# Fitting a minibinder to a VapC family toxin, mutant by mutant

The surface this binder covers is mostly helical, a patch of leucines, alanines and aromatic rings with a few charged side chains among them. It belongs to a type II toxin-antitoxin system VapC family toxin from Verrucomicrobiaceae.

The target sequence: MSVCADTGFIVKLYLKEANSPQALALLASLSPPIFVTTWHVLEVSNAIQRAVFVGGITPAQASQLLSIFDSDLRNGVFNLVEIDHDAVLELARRLTLNHTPVIGTRSLDVLHVASAIELEATDFVSFDQRQRDAAKAEGLNILP

The starting design, a 64-residue minibinder: SDEEKLLEILEAVEKGEVDEEQKEELEEIMERYGMAAAALRMYLDDGEYDIVAMIIQAFIESRR

In silico complex, binder last:
Amino acid sequence: MSVCADTGFIVKLYLKEANSPQALALLASLSPPIFVTTWHVLEVSNAIQRAVFVGGITPAQASQLLSIFDSDLRNGVFNLVEIDHDAVLELARRLTLNHTPVIGTRSLDVLHVASAIELEATDFVSFDQRQRDAAKAEGLNILP
Amino acid sequence: SDEEKLLEILEAVEKGEVDEEQKEELEEIMERYGMAAAALRMYLDDGEYDIVAMIIQAFIESRR
């Protein structure tokens, strides 16, 4: 079993959001590390800093969360992998052509699904219905 | 064993009697098993023990 996730799932492990309890419980039930890419690293870092912008946390709290995230990456809490970015973008374009008119997926939605496919993931973790629908259509098992 | 420690912590959480040492021990155990737990500590500190108990139960069950 190889598990990929969208960024929204990873963010819920660091910020208290509506589905954070479910995200933490799901992560607790998984054994192998979830695959992440440098796109996840960028997007998680951005989401934590945006939490400062909207007033949800202080700059000091964000610095601590970023430090924890960096430590988790170094310690193998996630499996940080390299991807073929051009292949992912080409696949993401095909997913857009095939699914966006019906499902309404946005660019980053198809990028995460395309990354999971390129990494040959079996499972995709997302609470975003559009990403879940696109991933399911591409044959990925959806979690939860 | 780690499961015995987790069951003890779970009992304390369910009673609302978890102390700082137990919170640190929970984090240490989960980190050894490769779990990202930053948000879990926030729930612990805010006293949202129903959520914490659910996560500990899921953790224990998945490893039996």

Every structure and every change in binding described here comes from computation, with nothing measured in the lab.

At the outset, the binder's third helix and the loop before it lie over target Leu13, Tyr14 and Lys16, reaching out to Leu65, Ile68 and Phe78. Its fourth helix follows the target helix that runs through Pro21, Leu24 and Ala28. Each mutant is built on the best design so far, the incumbent, and compared with it. Mutations always refer to the binder.

## 1. Met35Pro

Modelled in complex with the target, the Met35Pro variant is seemingly a much weaker binder. Met35 sits in the loop before the third helix, resting against target Leu24, Leu27 and Ala28. With proline, the model finds no dependable placement for the binder. Proline shortens the side chain and restricts the backbone, and either could spoil the fit.

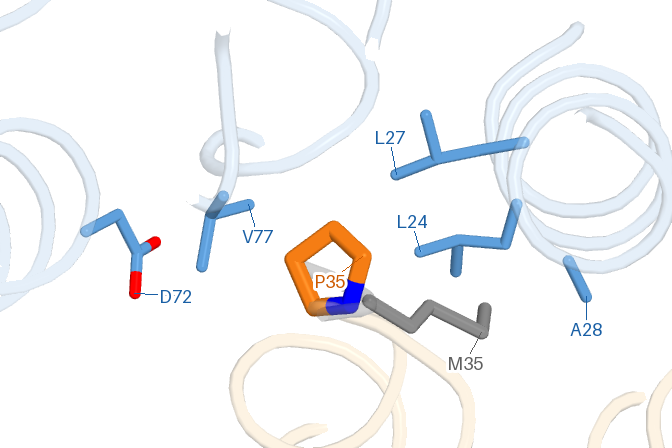
Met35Pro near target Leu24, Leu27 and Ala28, with the old side chain in gray, the new one in orange and target residues in blue. In every panel, a dashed line is a polar contact in that particular model; a bond that most other predictions lack is treated as absent in the text.

## 2. Ile55Arg

Versus the incumbent, Ile55Arg is predicted to bind far worse. Ile55, on the fourth helix, makes a hydrophobic contact with target Leu24, whereas the arginine mutant has no reliable docked structure. A long, charged side chain is probably hard to bury against a leucine.

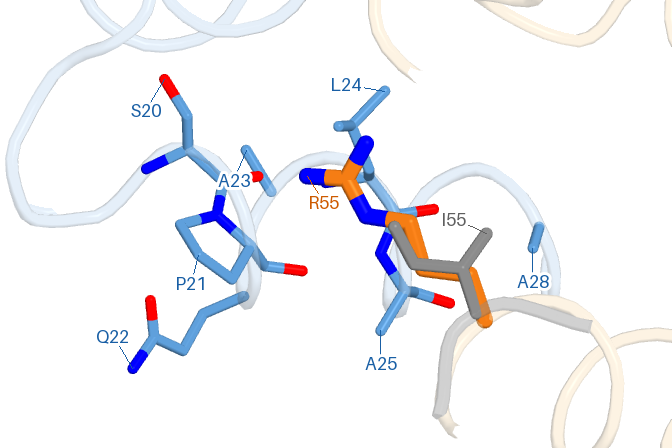
Ile55Arg, laid onto the earlier design's pose, near target Pro21, Leu24 and Ala25.

## 3. Ala36Glu

For Ala36Glu, the computed call on binding is strongly unfavorable. The small loop residue Ala36 nestles against target Leu13 and Phe78, and with glutamate the binder's position becomes uncertain. The likely trouble is added bulk and negative charge in a nonpolar spot.

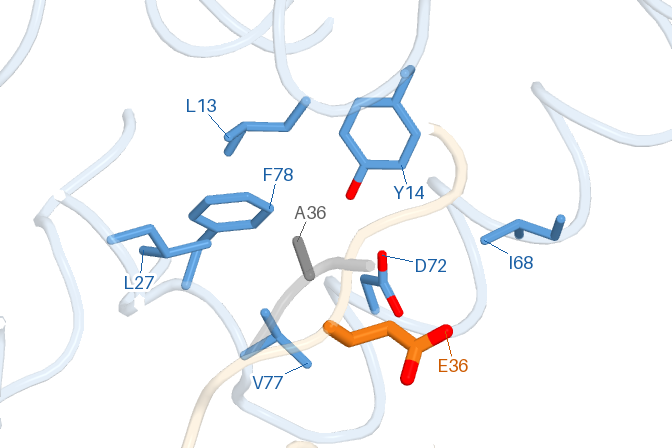
Ala36Glu among target Leu13, Tyr14, Asp72 and Phe78.

## 4. Ile51Asp

With Ile51Asp, the binder's predicted hold on the target loosens sharply. Ile51, on the fourth helix, covers target Pro21, while the mutant yields no trustworthy complex. Proline's ring offers a carboxylate nothing to pair with, and aspartate is also a poor helix former, so both contact and fold may suffer.

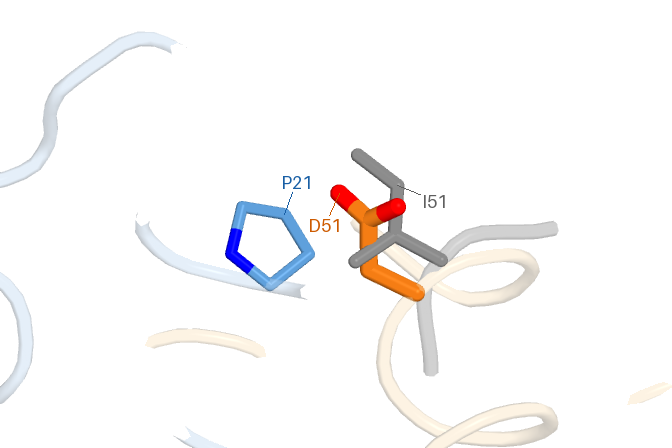
Ile51Asp beside target Pro21.

## 5. Arg63Glu

The modelled Arg63Glu variant appears to be a much weaker binder. Arg63, at the end of the fourth helix, hydrogen-bonds to the backbone of target Ala28, but Glu63 makes no lasting contact. Arginine can donate a hydrogen bond to a backbone carbonyl and glutamate cannot, which plausibly explains the loss. Elsewhere, binder Ala39 picks up target Leu24, and binder Glu31 comes close to the like-charged target Asp72.

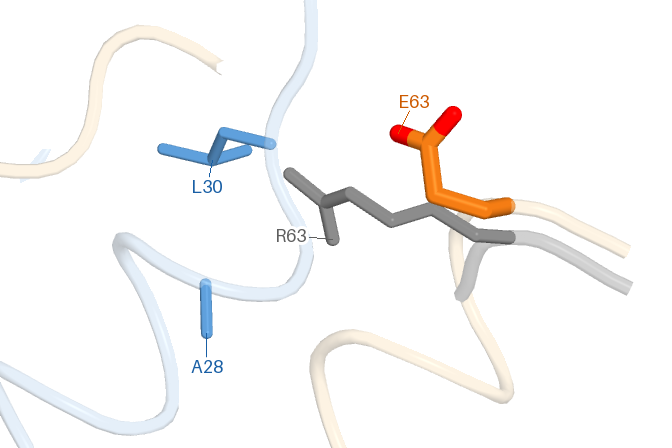
Arg63Glu near target Ala28 and Leu30.

## 6. Ala39Tyr

Against the incumbent, Ala39Tyr is expected to bind far worse. Ala39, on the third helix, touches target Leu13 and Tyr14 and shares a backbone-to-backbone hydrogen bond with Leu13. The tyrosine mutant cannot be placed with confidence. Where the two chains run this close, a large, rigid ring may simply not fit.

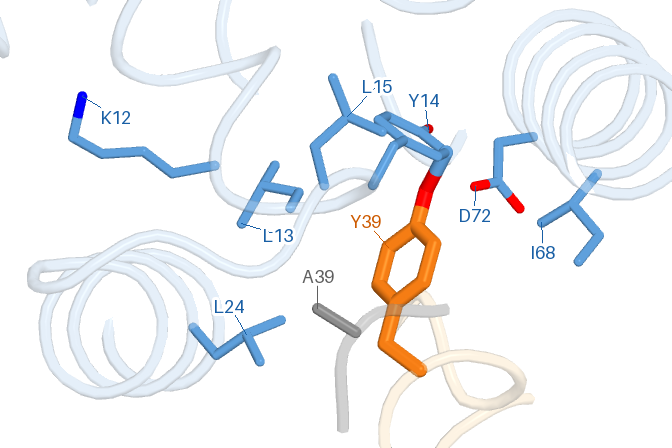
Ala39Tyr near target Leu13, Tyr14 and Leu24.

## 7. Ala39Leu

The predicted effect of Ala39Leu on binding is favorable. Leucine keeps the contacts with target Leu13 and Tyr14 and reaches Lys16 too, though the backbone hydrogen bond disappears. Binder Met54 gains target Ala25, while binder Ala36, Ala38 and Met42 lose target Phe78, Tyr14 and Leu65, respectively.

Leucine seems to fill space that alanine leaves empty, without the bulk of tyrosine, and to repay those losses. This mutant becomes the incumbent.

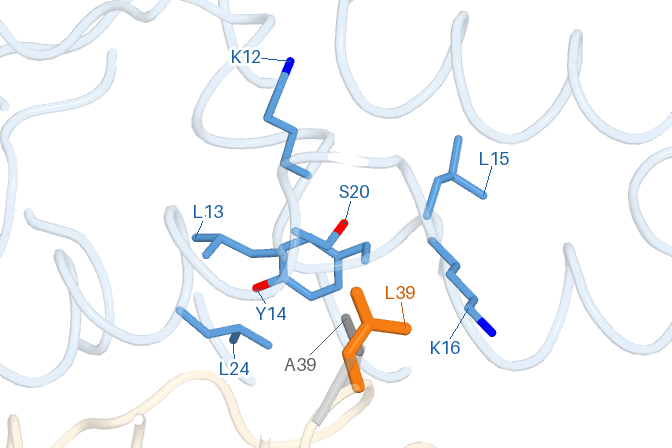
Ala39Leu near target Leu13, Tyr14 and Lys16.

## 8. Ala38Val

With Ala38Val, the modelled grip on the target tightens. In the incumbent, Ala38 on the third helix reaches only target Ile68. Valine keeps that contact and adds Tyr14 and Leu65, suggesting that its extra methyl groups fill a small hydrophobic gap. The incumbent now carries Ala38Val/Ala39Leu.

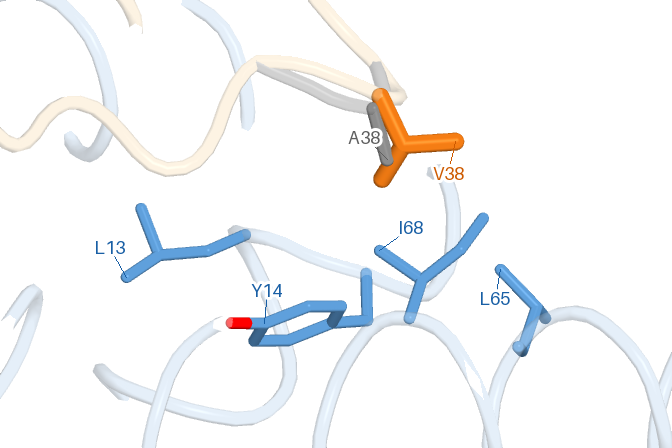
Ala38Val among target Tyr14, Leu65 and Ile68.

## 9. Tyr43Leu

In its modelled complex, the Tyr43Leu variant looks like a far weaker binder. Tyr43 extends from the third helix to lie against target Pro21 and Leu24. With leucine, no convincing binding mode emerges. Hydrophobicity alone is apparently not enough here, and the reach or flat face of the ring may be what matters.

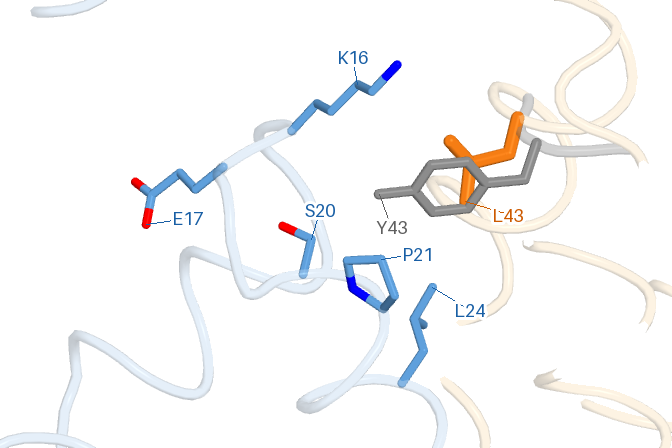
Tyr43Leu near target Lys16, Pro21 and Leu24.

## 10. Gly34Ser/Leu39Ile

Compared with the incumbent, Gly34Ser/Leu39Ile is predicted to bind much worse. Loop residue Gly34 only grazes target Val77, and serine likewise just brushes Gly76 and Val77. Ile39 keeps target Leu13 and Lys16 but trades Tyr14 for Leu15 and Leu24. Binder Leu40 gains target Leu24, binder Tyr43 shifts from Leu24 to Lys16, and binder Asp46 forms a salt bridge with that lysine.

The new contacts do not account for the drop. Isoleucine's branching next to the backbone could be at fault, as could the loss of a flexible glycine, and this mutant cannot separate the two.

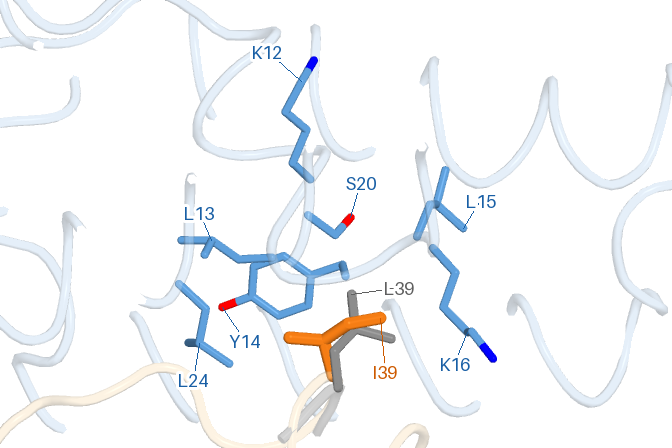
The Leu39Ile mutation near target Leu13, Tyr14, Leu15, Lys16 and Leu24.

## 11. Met35Trp

For Met35Trp, the computed verdict on binding is heavily unfavorable. In the incumbent, Met35 touches target Leu27 and Ala28, whereas tryptophan retains only Ala28. The broad indole probably cannot settle where a slimmer aliphatic chain does. Taken with the proline mutant, this suggests a site that is particular about shape.

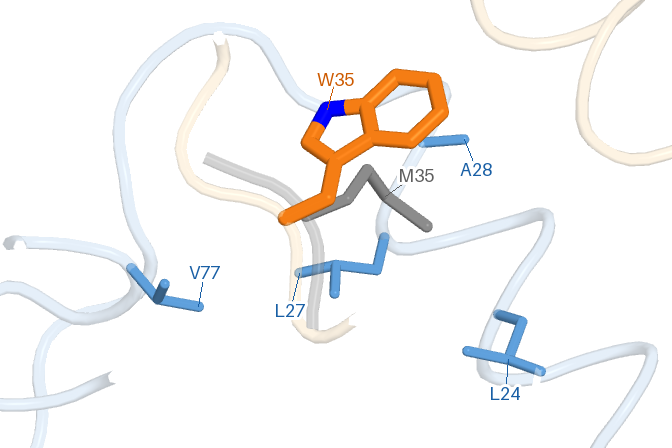
Met35Trp near target Leu27 and Ala28.

## 12. Val38Ile/Arg63Glu

With Val38Ile/Arg63Glu, the predicted hold slackens greatly. Ile38 keeps valine's contacts with target Tyr14 and Ile68 but loses Leu65. Glu63 again gives up the hydrogen bond to the backbone of target Ala28 and finds no steady replacement. Arg63Glu was very damaging alone in an earlier design, so it may explain this result too, leaving isoleucine's own effect unknown.

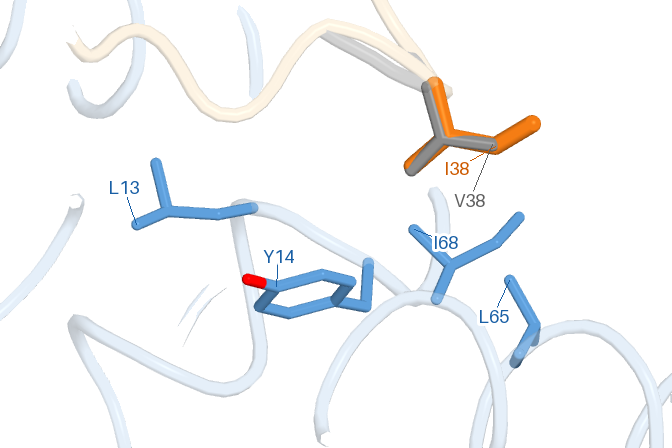
The Val38Ile mutation near target Tyr14, Leu65 and Ile68.

## 13. Phe59Trp

Modelled with the target, the Phe59Trp variant is seemingly no different as a binder. Phe59, on the fourth helix, only skims target Ala28 in the incumbent. Tryptophan leans on it more fully, and binder Ser62 gains a hydrogen bond to the backbone of target Ser29. These additions bring no clear benefit, perhaps because they lie at the rim of the interface. The incumbent keeps phenylalanine.

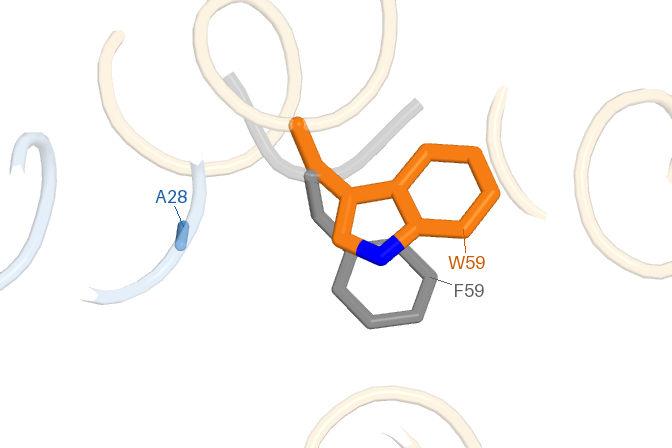
Phe59Trp beside target Ala28.

## 14. Leu39Tyr

Versus the incumbent, Leu39Tyr is computed to bind far worse. Leucine's fit against target Leu13, Tyr14 and Lys16 gives way to a complex the model cannot pin down. Tyrosine has now fared badly at this position in two backgrounds, supporting the idea that there is room for a medium aliphatic side chain but not for this ring.

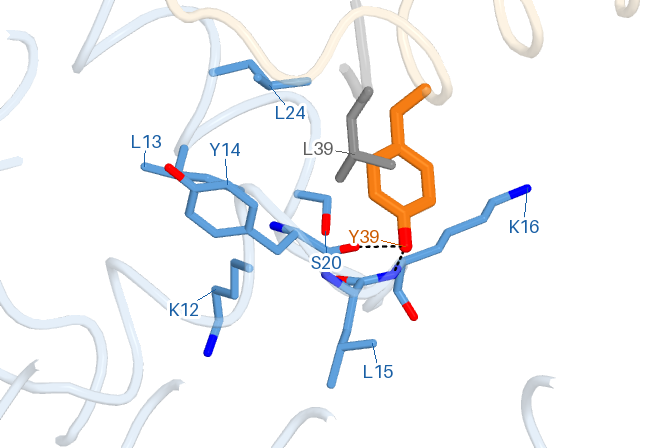
Leu39Tyr near target Leu13, Tyr14 and Lys16.

## 15. Glu31Lys/Met35Ile

The predicted call on binding for Glu31Lys/Met35Ile is favorable. Glu31, on the second helix, has no stable contact with the target, while lysine lies against target Val77. Ile35 preserves methionine's contacts with target Leu27 and Ala28.

Lysine's hydrocarbon stem suits a valine neighbor, and the charge reversal might ease repulsion from target Asp72. Isoleucine may offer the same hydrophobic cover with less flexibility to lose. Neither mutation can be credited alone, and both pass into the new incumbent.

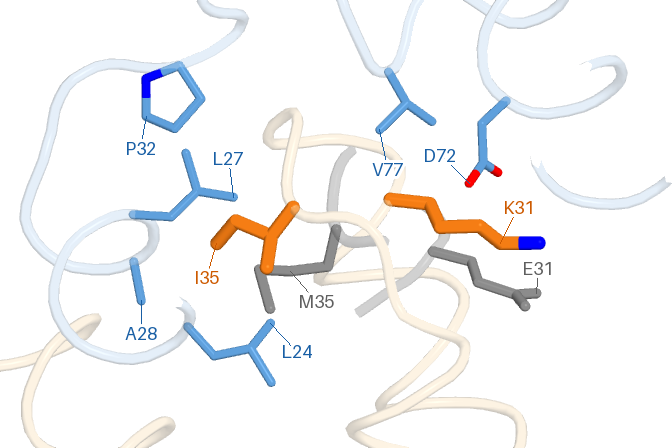
Glu31Lys/Met35Ile near target Leu27, Ala28, Asp72 and Val77.

## 16. Ile35Thr

With Ile35Thr, the modelled hold on the target weakens drastically. Threonine loses isoleucine's contacts with target Leu27 and Ala28 and makes only glancing contact with Val77. Binder Lys31 also slips off Val77. Threonine branches as isoleucine does but is shorter and polar, so the site seems to need enough nonpolar surface as well as a suitable shape.

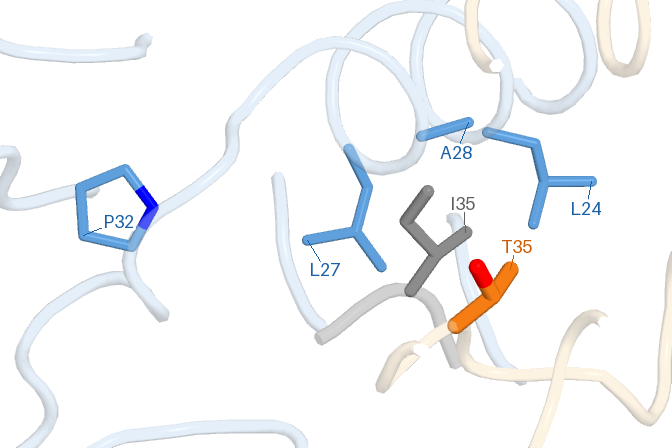
Ile35Thr near target Leu24, Leu27 and Ala28.

## 17. Ala36Asp

The Ala36Asp variant, as modelled, appears to be a much weaker binder. In the incumbent, Ala36 sits against target Leu13 and Tyr14. Aspartate keeps Tyr14, loses Leu13 and brings its negative charge close to target Asp72. Lost hydrophobic contact and charge repulsion are plausible causes, consistent with the earlier glutamate result. Alanine stays.

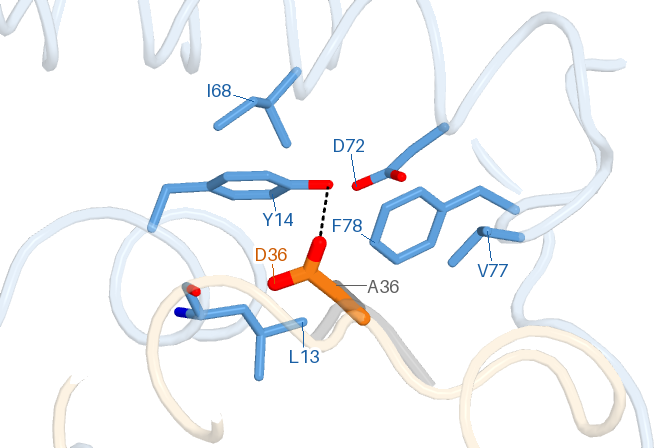
Ala36Asp near target Leu13, Tyr14 and Asp72.

## What this target wants

The best design overall is mutant 15, which carries Glu31Lys/Met35Ile/Ala38Val/Ala39Leu. It is predicted to bind far better than the starting design, and its interface is modelled with confidence.

Its sequence: SDEEKLLEILEAVEKGEVDEEQKEELEEIMKRYGIAAVLLRMYLDDGEYDIVAMIIQAFIESRR

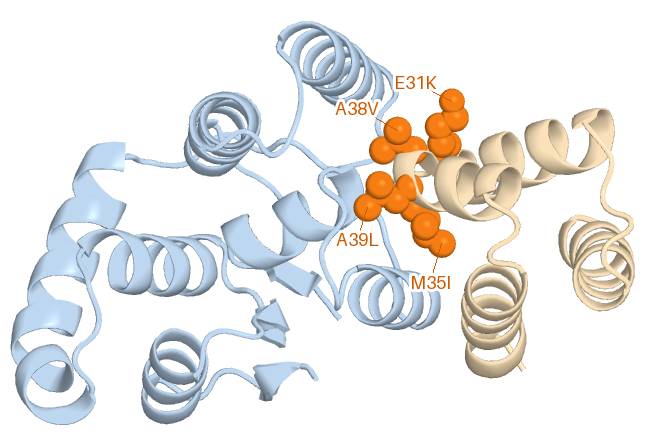
The whole final complex, with the target in pale blue, the binder in pale orange and the side chains that differ from the start as orange spheres.

The predictions favor closely sized hydrophobic side chains along the binder's third helix: valine at 38 against target Tyr14 and Ile68, and leucine at 39 against target Leu13, Tyr14 and Lys16. Tyrosine at 43, over target Pro21 and Leu24, is preferred to leucine.

In the preceding loop, they favor alanine at 36 and a medium nonpolar side chain at 35, either methionine or isoleucine, against target Leu27 and Ala28. Isoleucine's advantage is seen only together with Lys31, which reaches target Val77.

On the fourth helix, they favor keeping Ile51 and Ile55 against the target's Pro21 to Ala25 stretch, and Arg63 as a hydrogen-bond donor to the backbone of target Ala28 and Leu30. Position 59 accepts either phenylalanine or tryptophan.

The changes to avoid, on these predictions, are acidic residues at 36, 51 or 63, arginine at 55, tyrosine at 39, and proline, tryptophan or threonine at 35. Extra contacts alone are no guarantee of a gain: the modelled surface responds best when size, shape and charge all suit the spot.